The site considered here, on a DNA-binding helix-turn-helix protein from Eubacteriales, poses a problem of mixed chemistry. Hydrophobic side chains lie among carboxylates, amides and loop backbone, so a binder must cover nonpolar surface while compensating the polar groups it strips of water. The binder is a 118-residue nanobody (VHH). All structures are modeled, and every effect on binding is a prediction drawn from them.

Target sequence: MYSGGSFMENLYAKIGQRIVQIRHANNLTQYQLAEMLDISVKHCSAIERGKSSLSLEKMIDLCDIFNIDLDYLIRGVQKTDDIPSYIPHTVVEIMTSDDEEKKQHFRDYIEIFNAISNSQSQ

Starting nanobody: ELQLVESGGGLVQAGGSLTVSCAASGFTFSSYAMHWSRQAPGKERELVATIRTSGRTNYADTVKGRFTISRDNAKNTLYLQMNSLKPEDTAMYYCARGGSGRSIDMYWGQGTQVTVSG

This is the structural model for those sequences.
């Protein structure tokens, strides 16, 4: 579909822009990034300009190297706090609440869990 | 607070070896990719080596075969073993923590000076 082509071109362009940002933040040339991903410099340049795309494997490699979420690379969702997405929402609610007693109980619970886990691992 | 403190730099003769280390605190060390970069006088900062959370490594061509990056997650410490040192390896060496999922910002240490004579 003709309108669908415009959507994909925009997606690849945004992914390419985020790759450029990652590369600059890490003080890398296109040559160095291409070498790390095991792709040609020409291909790396095309990807950054939104004219081509990385394979899923290479996207995963890039994310692992730079500790970036794949969802961020692909969709560029707004930056959030440093809390990982796998943390249950209820934990986030407790940590950010004004209820100091509940926060203290939660901290105590985690310390007990840690102590039990460490004693069994040996 | 987040801190990266490099140490182990010094003066070494060409052909010699040196290990620099980076003590990390204020974040979950094992959850982040870690890097060594270097900056020689009058030059731009250069990425030297990376180590992923998986333990996989990557190196700049200029140091391949001579340098080894490693990490000890139990001690929150990053290492760079440098062998067969050359005068062109003289630089300030910086430890860096990579991104945190949805952030591409890097955090840098203060650096440790490595000087290779001869």
């Amino acid at each position: 579909m003709y309108s669908g082509g415009s959507f994909m071109e925009n997606l690849y362009a945004k992914i390419g822009q985020r790759i450029v940002q990652i590369r600059h933040a890490n003080n890398l040339t296109q040559y160095q990034l291409a070498e790390m991903l095991d792709i040609s410099v020409k291909h790396c340049s095309a990807i950054e300009r939104g004219k081509s795309s990385l394979s899923l494997e290479k996207m995963i490699d890039l994310c692992d190297i730079f500790n970036i979420d794949l969802d961020y690379l692909i969709r560029g969702v707004q930056k959030t706090d440093d809390i990982p997405s796998y943390i249950p929402h209820t934990v986030v609610e407790i940590m950010t609440s004004d209820d100091e007693e509940k926060k203290q109980h939660f901290r105590d619970y985690i310390e007990i869990f840690n102590a039990i886990s460490n004693s069994q691992s040996q | 607070e987040l801190q990266l403190v490099e140490s182990g730099g010094g003066l070494v003769q060409a052909g010699g070896s040196l290990t620099v280390s980076c003590a990390a605190s204020g974040f979950t060390f094992s959850s982040y990719a870690m890097h060594w970069s270097r900056q020689a006088p009058g030059k731009e900062r250069e990425l030297v080596a990376t180590i992923r959370t998986s333990g996989r490594t990557n190196y700049a061509d200029t140091v391949k075969g001579r340098f080894t990056i490693s990490r000890d997650n139990a001690k929150n410490t990053l290492y760079l073993q440098m062998n067969s040192l050359k005068p062109e390896d003289t630089a300030m060496y910086y430890c860096a923590r990579g991104g945190s999922g949805r952030s591409i910002d890097m955090y840098w240490g203060q650096g440790t000076q490595v000087t290779v004579s001869g």

Numbering is sequential along each chain and follows no antibody scheme. Each variant is built on, and compared with, the best design so far.

## Variant 1: R52K/M106R

R52K/M106R scores below the starting design. In CDR2, Arg52 forms a salt bridge with target Asp61 and rests against Asp64 and Ile65, while Met106 in CDR3 covers target Ala25 and Asn26. The variant cannot be placed reliably, so the cost may come from the shorter cation, the added charge or both.

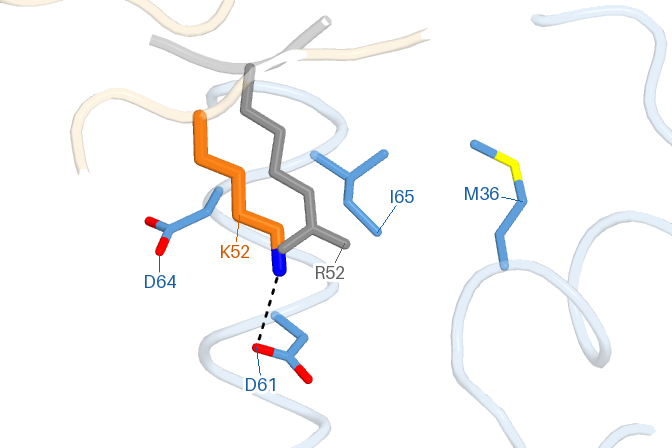
R52K near target Asp61, Asp64 and Ile65, with the old side chain gray, the new one orange and target residues blue. Only one of the repeated predictions is pictured each time, with dashes for its possible hydrogen bonds; the description keeps to bonds found in a majority of the models.

## Variant 2: G99A

G99A is predicted to be neutral and is not retained. Gly99 in CDR3 hydrogen-bonds through its backbone to target Phe66 and Asn67. Alanine could in principle do the same, but its modeled position is too uncertain to tell.

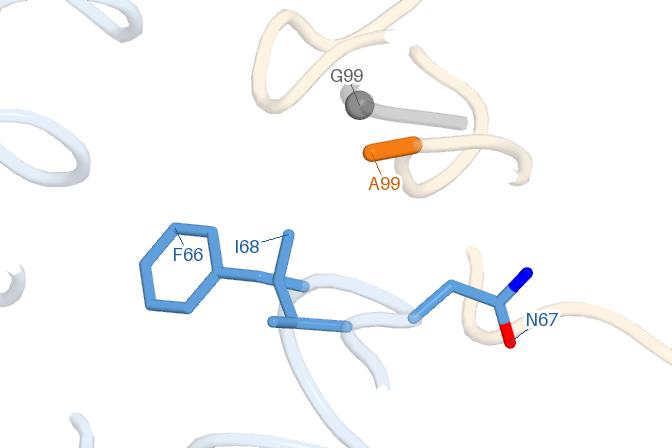
G99A beside target Phe66, Asn67 and Ile68.

## Variant 3: G99P/R102S/M106R

The CDR3 combination G99P/R102S/M106R underperforms the start in silico. Proline removes the backbone NH of Gly99, serine cannot keep the salt bridge from Arg102 to target Asp69, and arginine replaces a nonpolar contact with a charge. No dependable pose emerges, and the three effects cannot be separated.

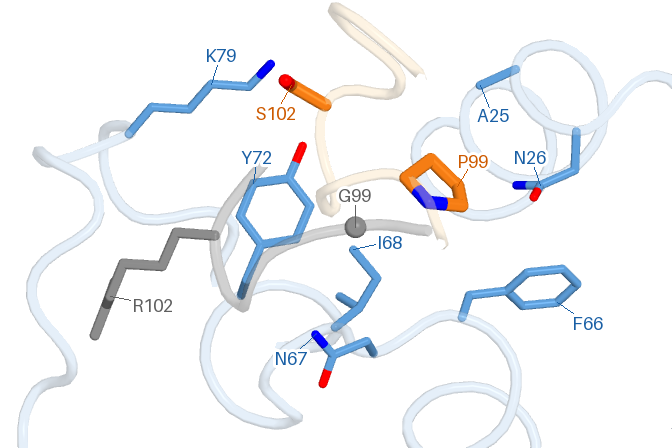
R102S and G99P, laid onto the earlier design's pose, near target Phe66, Asn67, Tyr72 and Lys79.

## Variant 4: D105A

D105A is predicted to be beneficial and is carried forward. Asp105 in CDR3 has no stable partner on the target, whereas Ala105 lies against target Ala25. A methyl group probably suits this nonpolar spot better than a carboxylate, which is costly to desolvate.

The binder also shifts. Its His35 meets target Ile65, and the backbones of its Asp61 and Ile104 hydrogen-bond to target Glu35 and Asn26, respectively. Binder Gly101 gives up its backbone bonds with target Asn67 and Asp69.

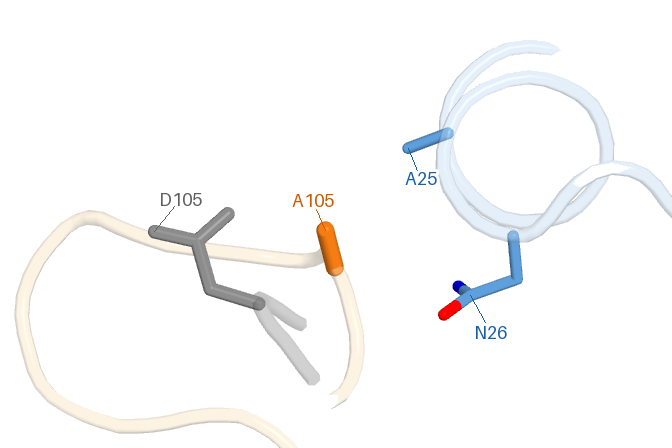
D105A near target Ala25 and Asn26, with the old binder laid onto the new pose.

## Variant 5: R102S/M106Q

R102S/M106Q scores far above the best design so far, and both changes are kept. Arg102, which in the shifted pose only leans on target Thr80, becomes a serine that nestles against target Tyr72 and Gln78 and hydrogen-bonds to the Lys79 backbone. Met106 contacts target Asn26 and Phe66, bonding to Asn26 through its backbone; Gln106 bonds to Asn26 through its side chain.

The binder moves again, bringing its Ala33 backbone to target Asn67 and its His35 onto target Phe66. A small polar residue at 102 may let CDR3 seat more closely, although this variant isolates neither change.

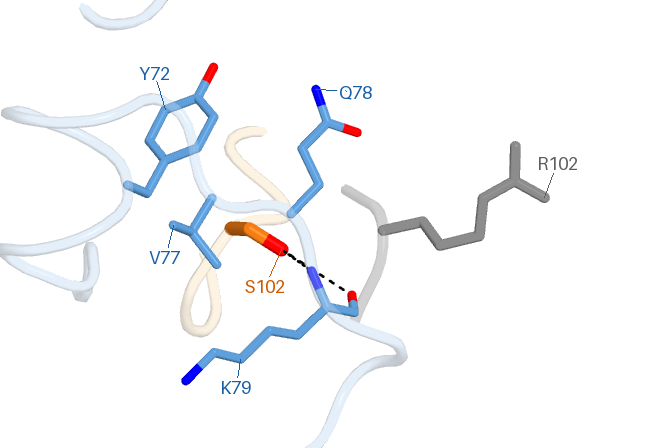
R102S near target Tyr72, Gln78 and Lys79, with the old binder laid onto the new pose.

## Variant 6: T50V/R56H/G98S

T50V/R56H/G98S is predicted to be advantageous and becomes the best design so far. Gly98 in CDR3 only grazes target Phe66 and Asn67, but Ser98 hydrogen-bonds to target Asn26 through its hydroxyl and to Asn67 through its backbone. In CDR2, Val50 keeps threonine's contact with target Ile65, while His56 forfeits arginine's salt bridge to target Asp61.

Elsewhere, binder Ser102 gains a bond to target Asp82, and binder Gly99 loses one to target Phe66. The new hydrogen bonds plausibly outweigh the losses, but the result belongs to all three changes.

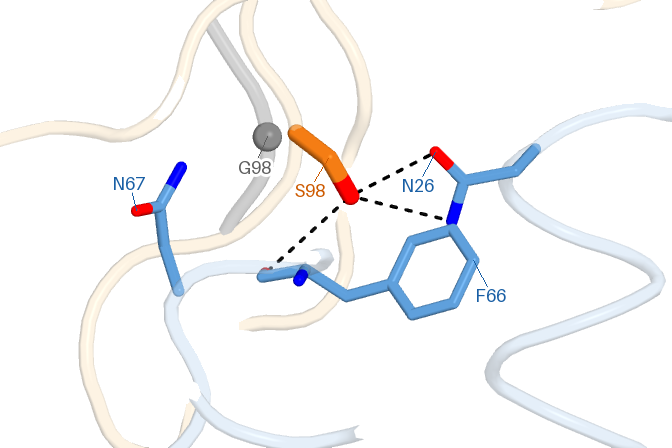
G98S among target Asn26, Phe66 and Asn67.

## Variant 7: S31L/Y32E/R52F

S31L/Y32E/R52F is predicted to be strongly deleterious. In CDR1, Ser31 scarcely reaches target Asn67, while Tyr32 rests on it. The variant has no reliable pose, but removing the Arg52 salt bridge and adding a glutamate is likely to suit this acidic surface poorly.

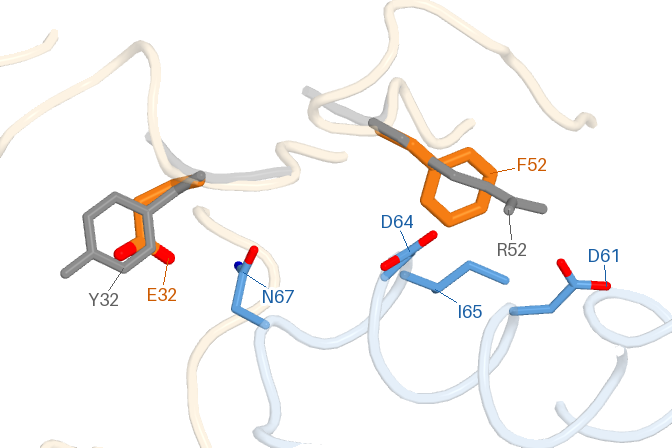
R52F and Y32E, laid onto the earlier design's pose, near target Asp61, Asp64, Ile65 and Asn67.

## Variant 8: S98K

S98K scores far below the best design so far. The hydroxyl that bonds to target Asn26 gives way to a long, charged side chain. Lysine may be hard to bury here, though the model offers no trustworthy placement to confirm this.

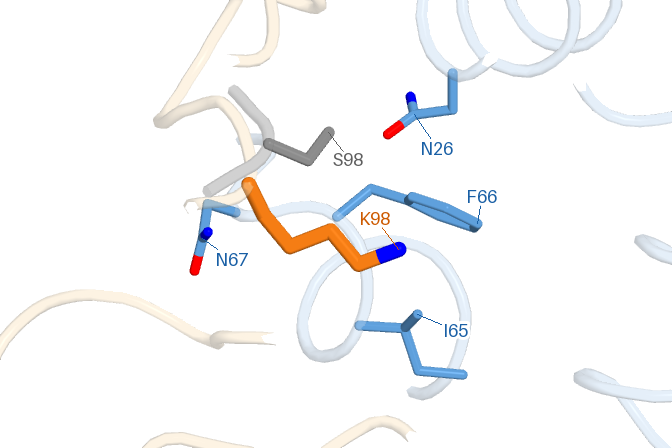
S98K, laid onto the earlier design's pose, near target Asn26, Phe66 and Asn67.

## Variant 9: S98T/S103I

S98T/S103I is predicted to be highly damaging. Thr98 bonds to target Asn67 and the Phe66 backbone but no longer to Asn26. Ser103 only skims target Ile68 and Asp82, whereas Ile103 contacts target Gln78 and Thr96. The pose shifts, and binder Ser100 and Gly101 lose backbone bonds to target Asn67 and Asp69, respectively. Either branched side chain could be pulling CDR3 out of register.

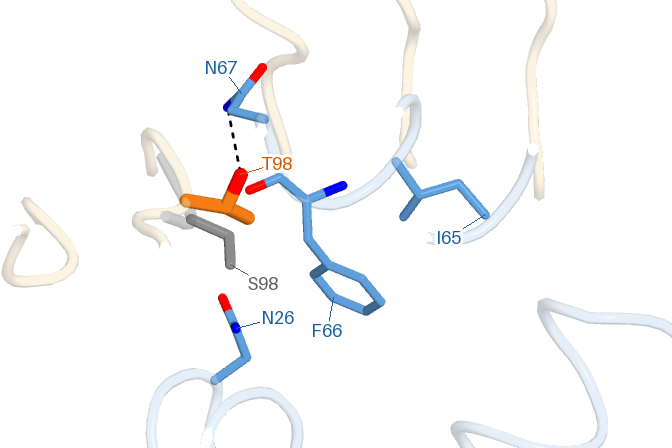
S98T beside target Asn26, Phe66 and Asn67.

## Variant 10: S31N

S31N is predicted to be harmless, but brings no gain and is not adopted. Serine and asparagine alike only brush target Asn67, consistent with a peripheral position. The bond from binder Ser102 to target Asp82 disappears without evident cost.

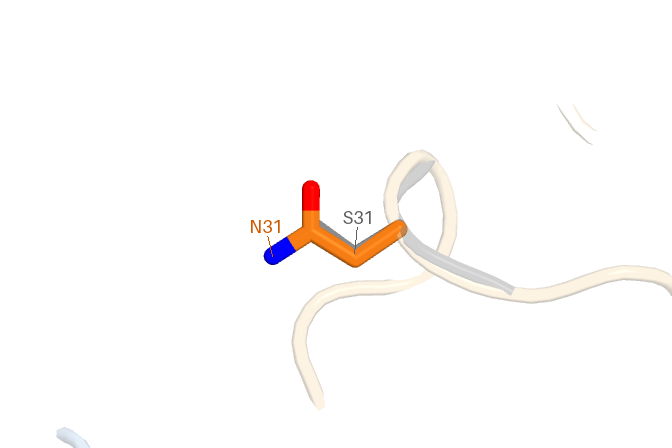
S31N, with the old binder laid onto the new pose and no target residue close enough to draw.

## Variant 11: S98G/S102G/Q106M

In silico, S98G/S102G/Q106M underperforms by a wide margin. The glycines hardly reach the target, giving up the serines' bonds to target Asn26, Asn67, Lys79 and Asp82, and Met106 touches Asn26 without bonding to it. Binder Ser100 and Gly101 also lose backbone bonds to target Asn67, suggesting that the polar side chains help hold the loop in place.

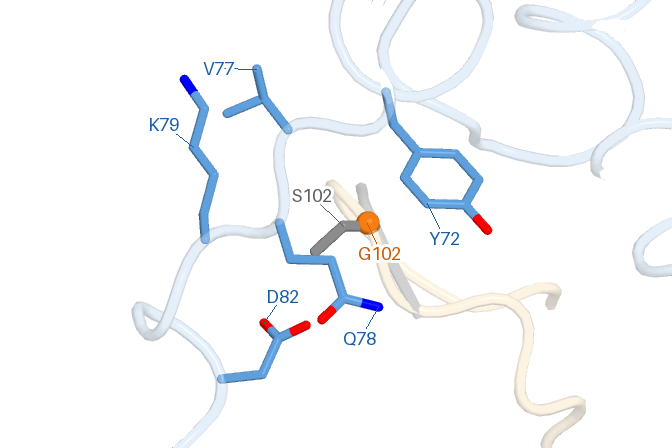
S102G near target Tyr72, Gln78, Lys79 and Asp82.

## Variant 12: S98L/G101Y

S98L/G101Y is predicted to be harmful. Leu98 lies against target Asn26 and Phe66 but lacks serine's hydrogen bond to Asn26. Tyr101 trades glycine's backbone bonds with target Asn67 and Asp69 for contact with Ile68, Tyr72 and Gln78. In the shifted pose, binder Ser102 loses those last two partners, so the ring may simply displace a useful contact.

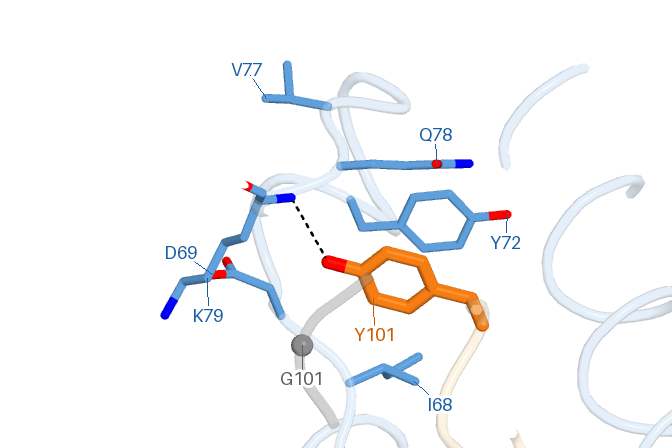
G101Y near target Ile68, Tyr72 and Gln78, with the old binder laid onto the new pose.

## Variant 13: H35F

The single change H35F scores far below the best design so far. His35 in CDR1 hydrogen-bonds to the backbone of target Ile65 and sits against Phe66. Phenylalanine contacts both but has no ring nitrogen to make the bond. Binder Ala33 and Ser98 also lose their hydrogen bonds to the target, so histidine appears to support a wider polar network.

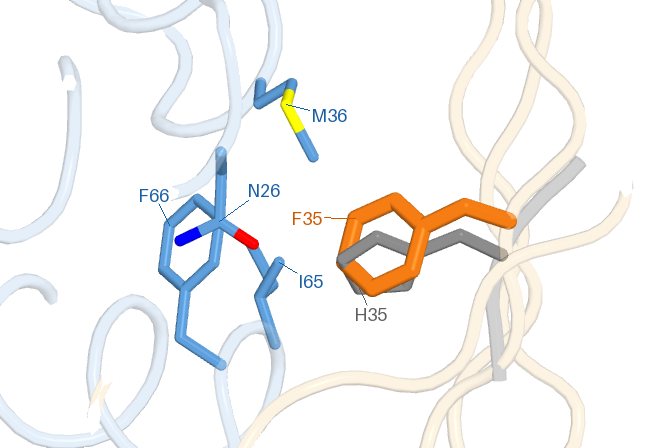
H35F among target Asn26, Met36, Ile65 and Phe66.

## Variant 14: V50T/S98G/Q106M

V50T/S98G/Q106M is predicted to be very harmful. Thr50 still contacts target Ile65, but Gly98 loses both of serine's hydrogen bonds, and Met106 bonds to target Asn26 only through its backbone. As the binder shifts, its Ala33 and Ser100 lose their bonds to target Asn67. Poorer engagement of the two asparagines is a likely cause.

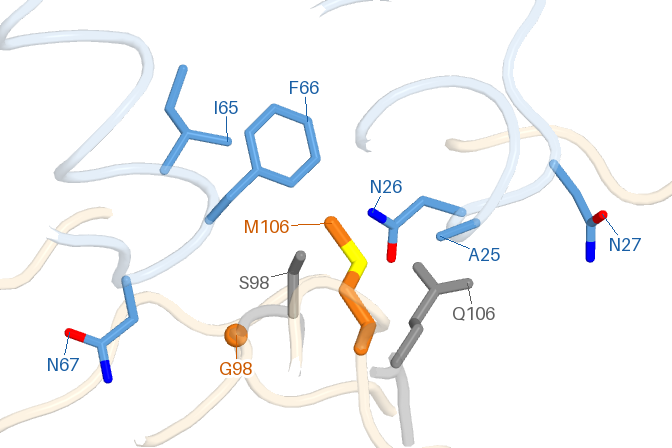
Q106M and S98G near target Ala25, Asn26, Phe66 and Asn67.

## Variant 15: S98Y

S98Y underperforms in silico. Tyr98 keeps the backbone bond to target Asn67 and lies on Asn26 and Phe66, but the side-chain bond to Asn26 is gone. Binder Ala33 and His35 lose contact with target Ile65 and Phe66, respectively, which suggests that the ring crowds CDR1.

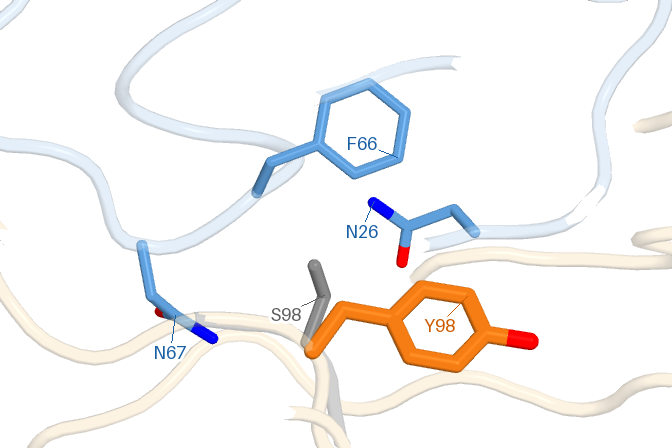
S98Y beside target Asn26, Phe66 and Asn67.

## Variant 16: Y32H/S102Y

Y32H/S102Y is predicted to be severely damaging. His32 preserves the contact with target Asn67. Tyr102 still meets target Tyr72 and Gln78 but makes neither of serine's hydrogen bonds, to Lys79 and Asp82. The contacts point toward position 102, although a cost from Y32H cannot be excluded.

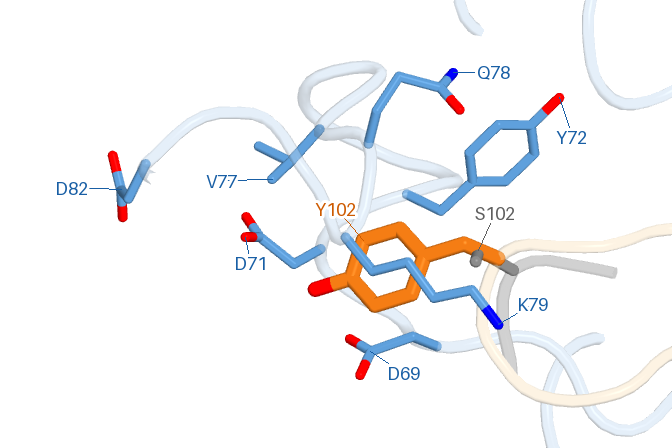
S102Y near target Tyr72, Gln78, Lys79 and Asp82.

## Variant 17: H35F/R52V/I104N

H35F/R52V/I104N scores far below the best design so far. It removes the groups that bond to target Ile65 and Asp61, and puts an amide where Ile104 covers target Gln21 and Ala25. No credible pose is obtained. H35F alone carries a large predicted penalty, so little can be inferred about the other two changes.

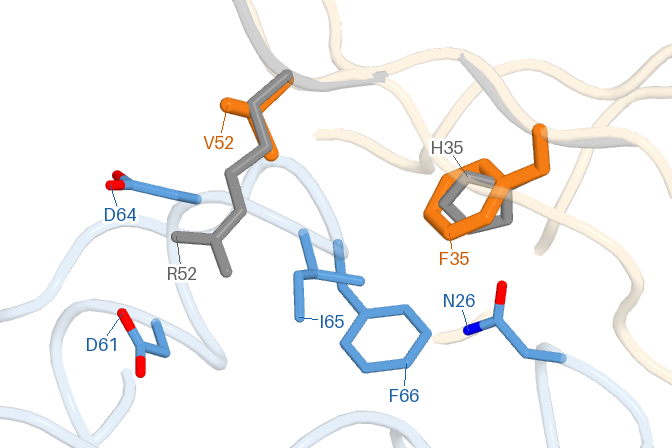
R52V and H35F, laid onto the earlier design's pose, near target Asp61, Asp64, Ile65 and Phe66.

## Variant 18: S102G/Q106M

S102G/Q106M is predicted to be deleterious. Gly102 loses the bonds to target Lys79 and Asp82, and neither Met106 nor the retained Ser98 bonds to target Asn26. Variant 11 differs only by S98G and fares worse still, which supports a separate contribution from Ser98.

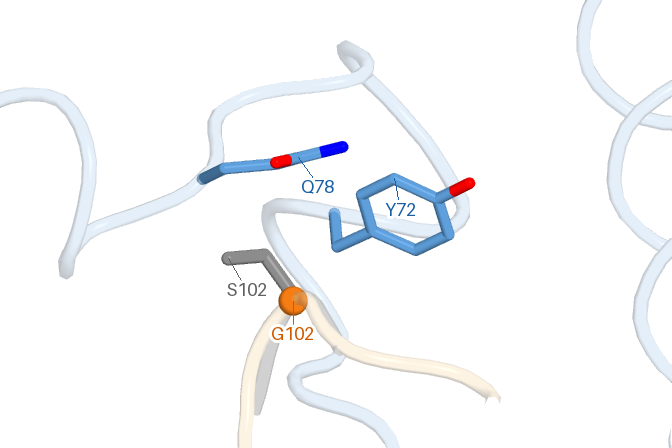
S102G near target Tyr72 and Gln78, with the old binder laid onto the new pose.

## Variant 19: Q106Y

Q106Y is predicted to be tolerated, with no gain, and is not kept. Tyr106 exchanges glutamine's hydrogen bond to target Asn26 for contact across Ala25 and Asn26, while binder Ile104 loses contact with Ala25. The amide thus seems dispensable, perhaps because the ring compensates.

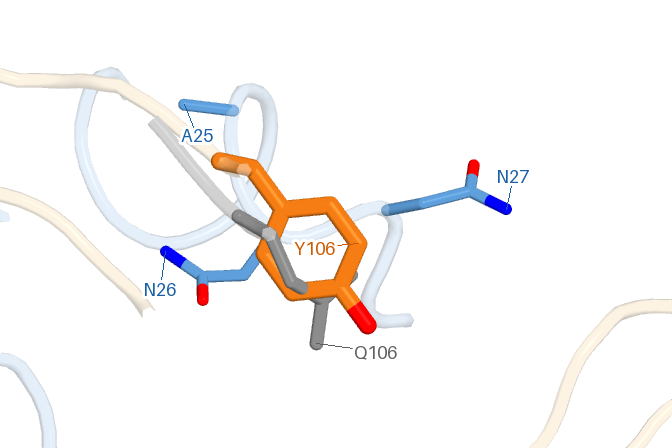
Q106Y beside target Ala25, Asn26 and Asn27.

## The final design and the target's preferences

The best design overall is variant 6, which carries T50V/R56H/G98S/R102S/D105A/M106Q. It scores far above the start, and its interface is modeled with confidence.

Final sequence: ELQLVESGGGLVQAGGSLTVSCAASGFTFSSYAMHWSRQAPGKERELVAVIRTSGHTNYADTVKGRFTISRDNAKNTLYLQMNSLKPEDTAMYYCARSGSGSSIAQYWGQGTQVTVSG

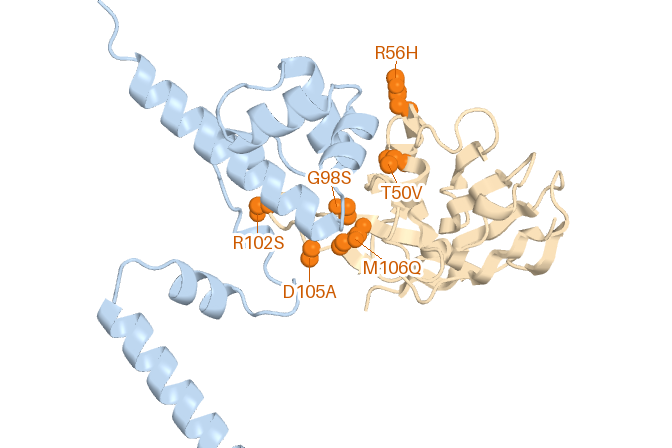
The final complex, with the target pale blue, the binder pale orange and side chains that differ from the start as orange spheres.

The predictions favor a binder that hydrogen-bonds to target Asn26 and Asn67 while covering Ile65 and Phe66. Single changes give the clearest support to binder His35, a ring that can also bond to backbone, and Ser98, a compact hydroxyl between the two asparagines. Combined changes suggest serine at 102 and glycine at 101, where the backbone of binder residues 100 and 101 pairs with target Asn67 and Asp69. Alanine is favored over aspartate at 105, while 106 accepts glutamine or tyrosine.

Other modeled contacts are not tested individually. Binder Arg52 supplies a cation for target Asp61, and binder Tyr32 rests on target Asn67. The nonpolar Val50, Ile104 and framework Leu47 cover target Ile65, Ala25 and the Leu28 and Met36 pair, respectively.

The predictions disfavor bulky or positively charged side chains at binder position 98, phenylalanine at 35, and combinations that replace Arg52 or Ser102 or enlarge residues 101 and 103. At this site, added packing seldom appears to repay the loss of a well-placed hydrogen bond.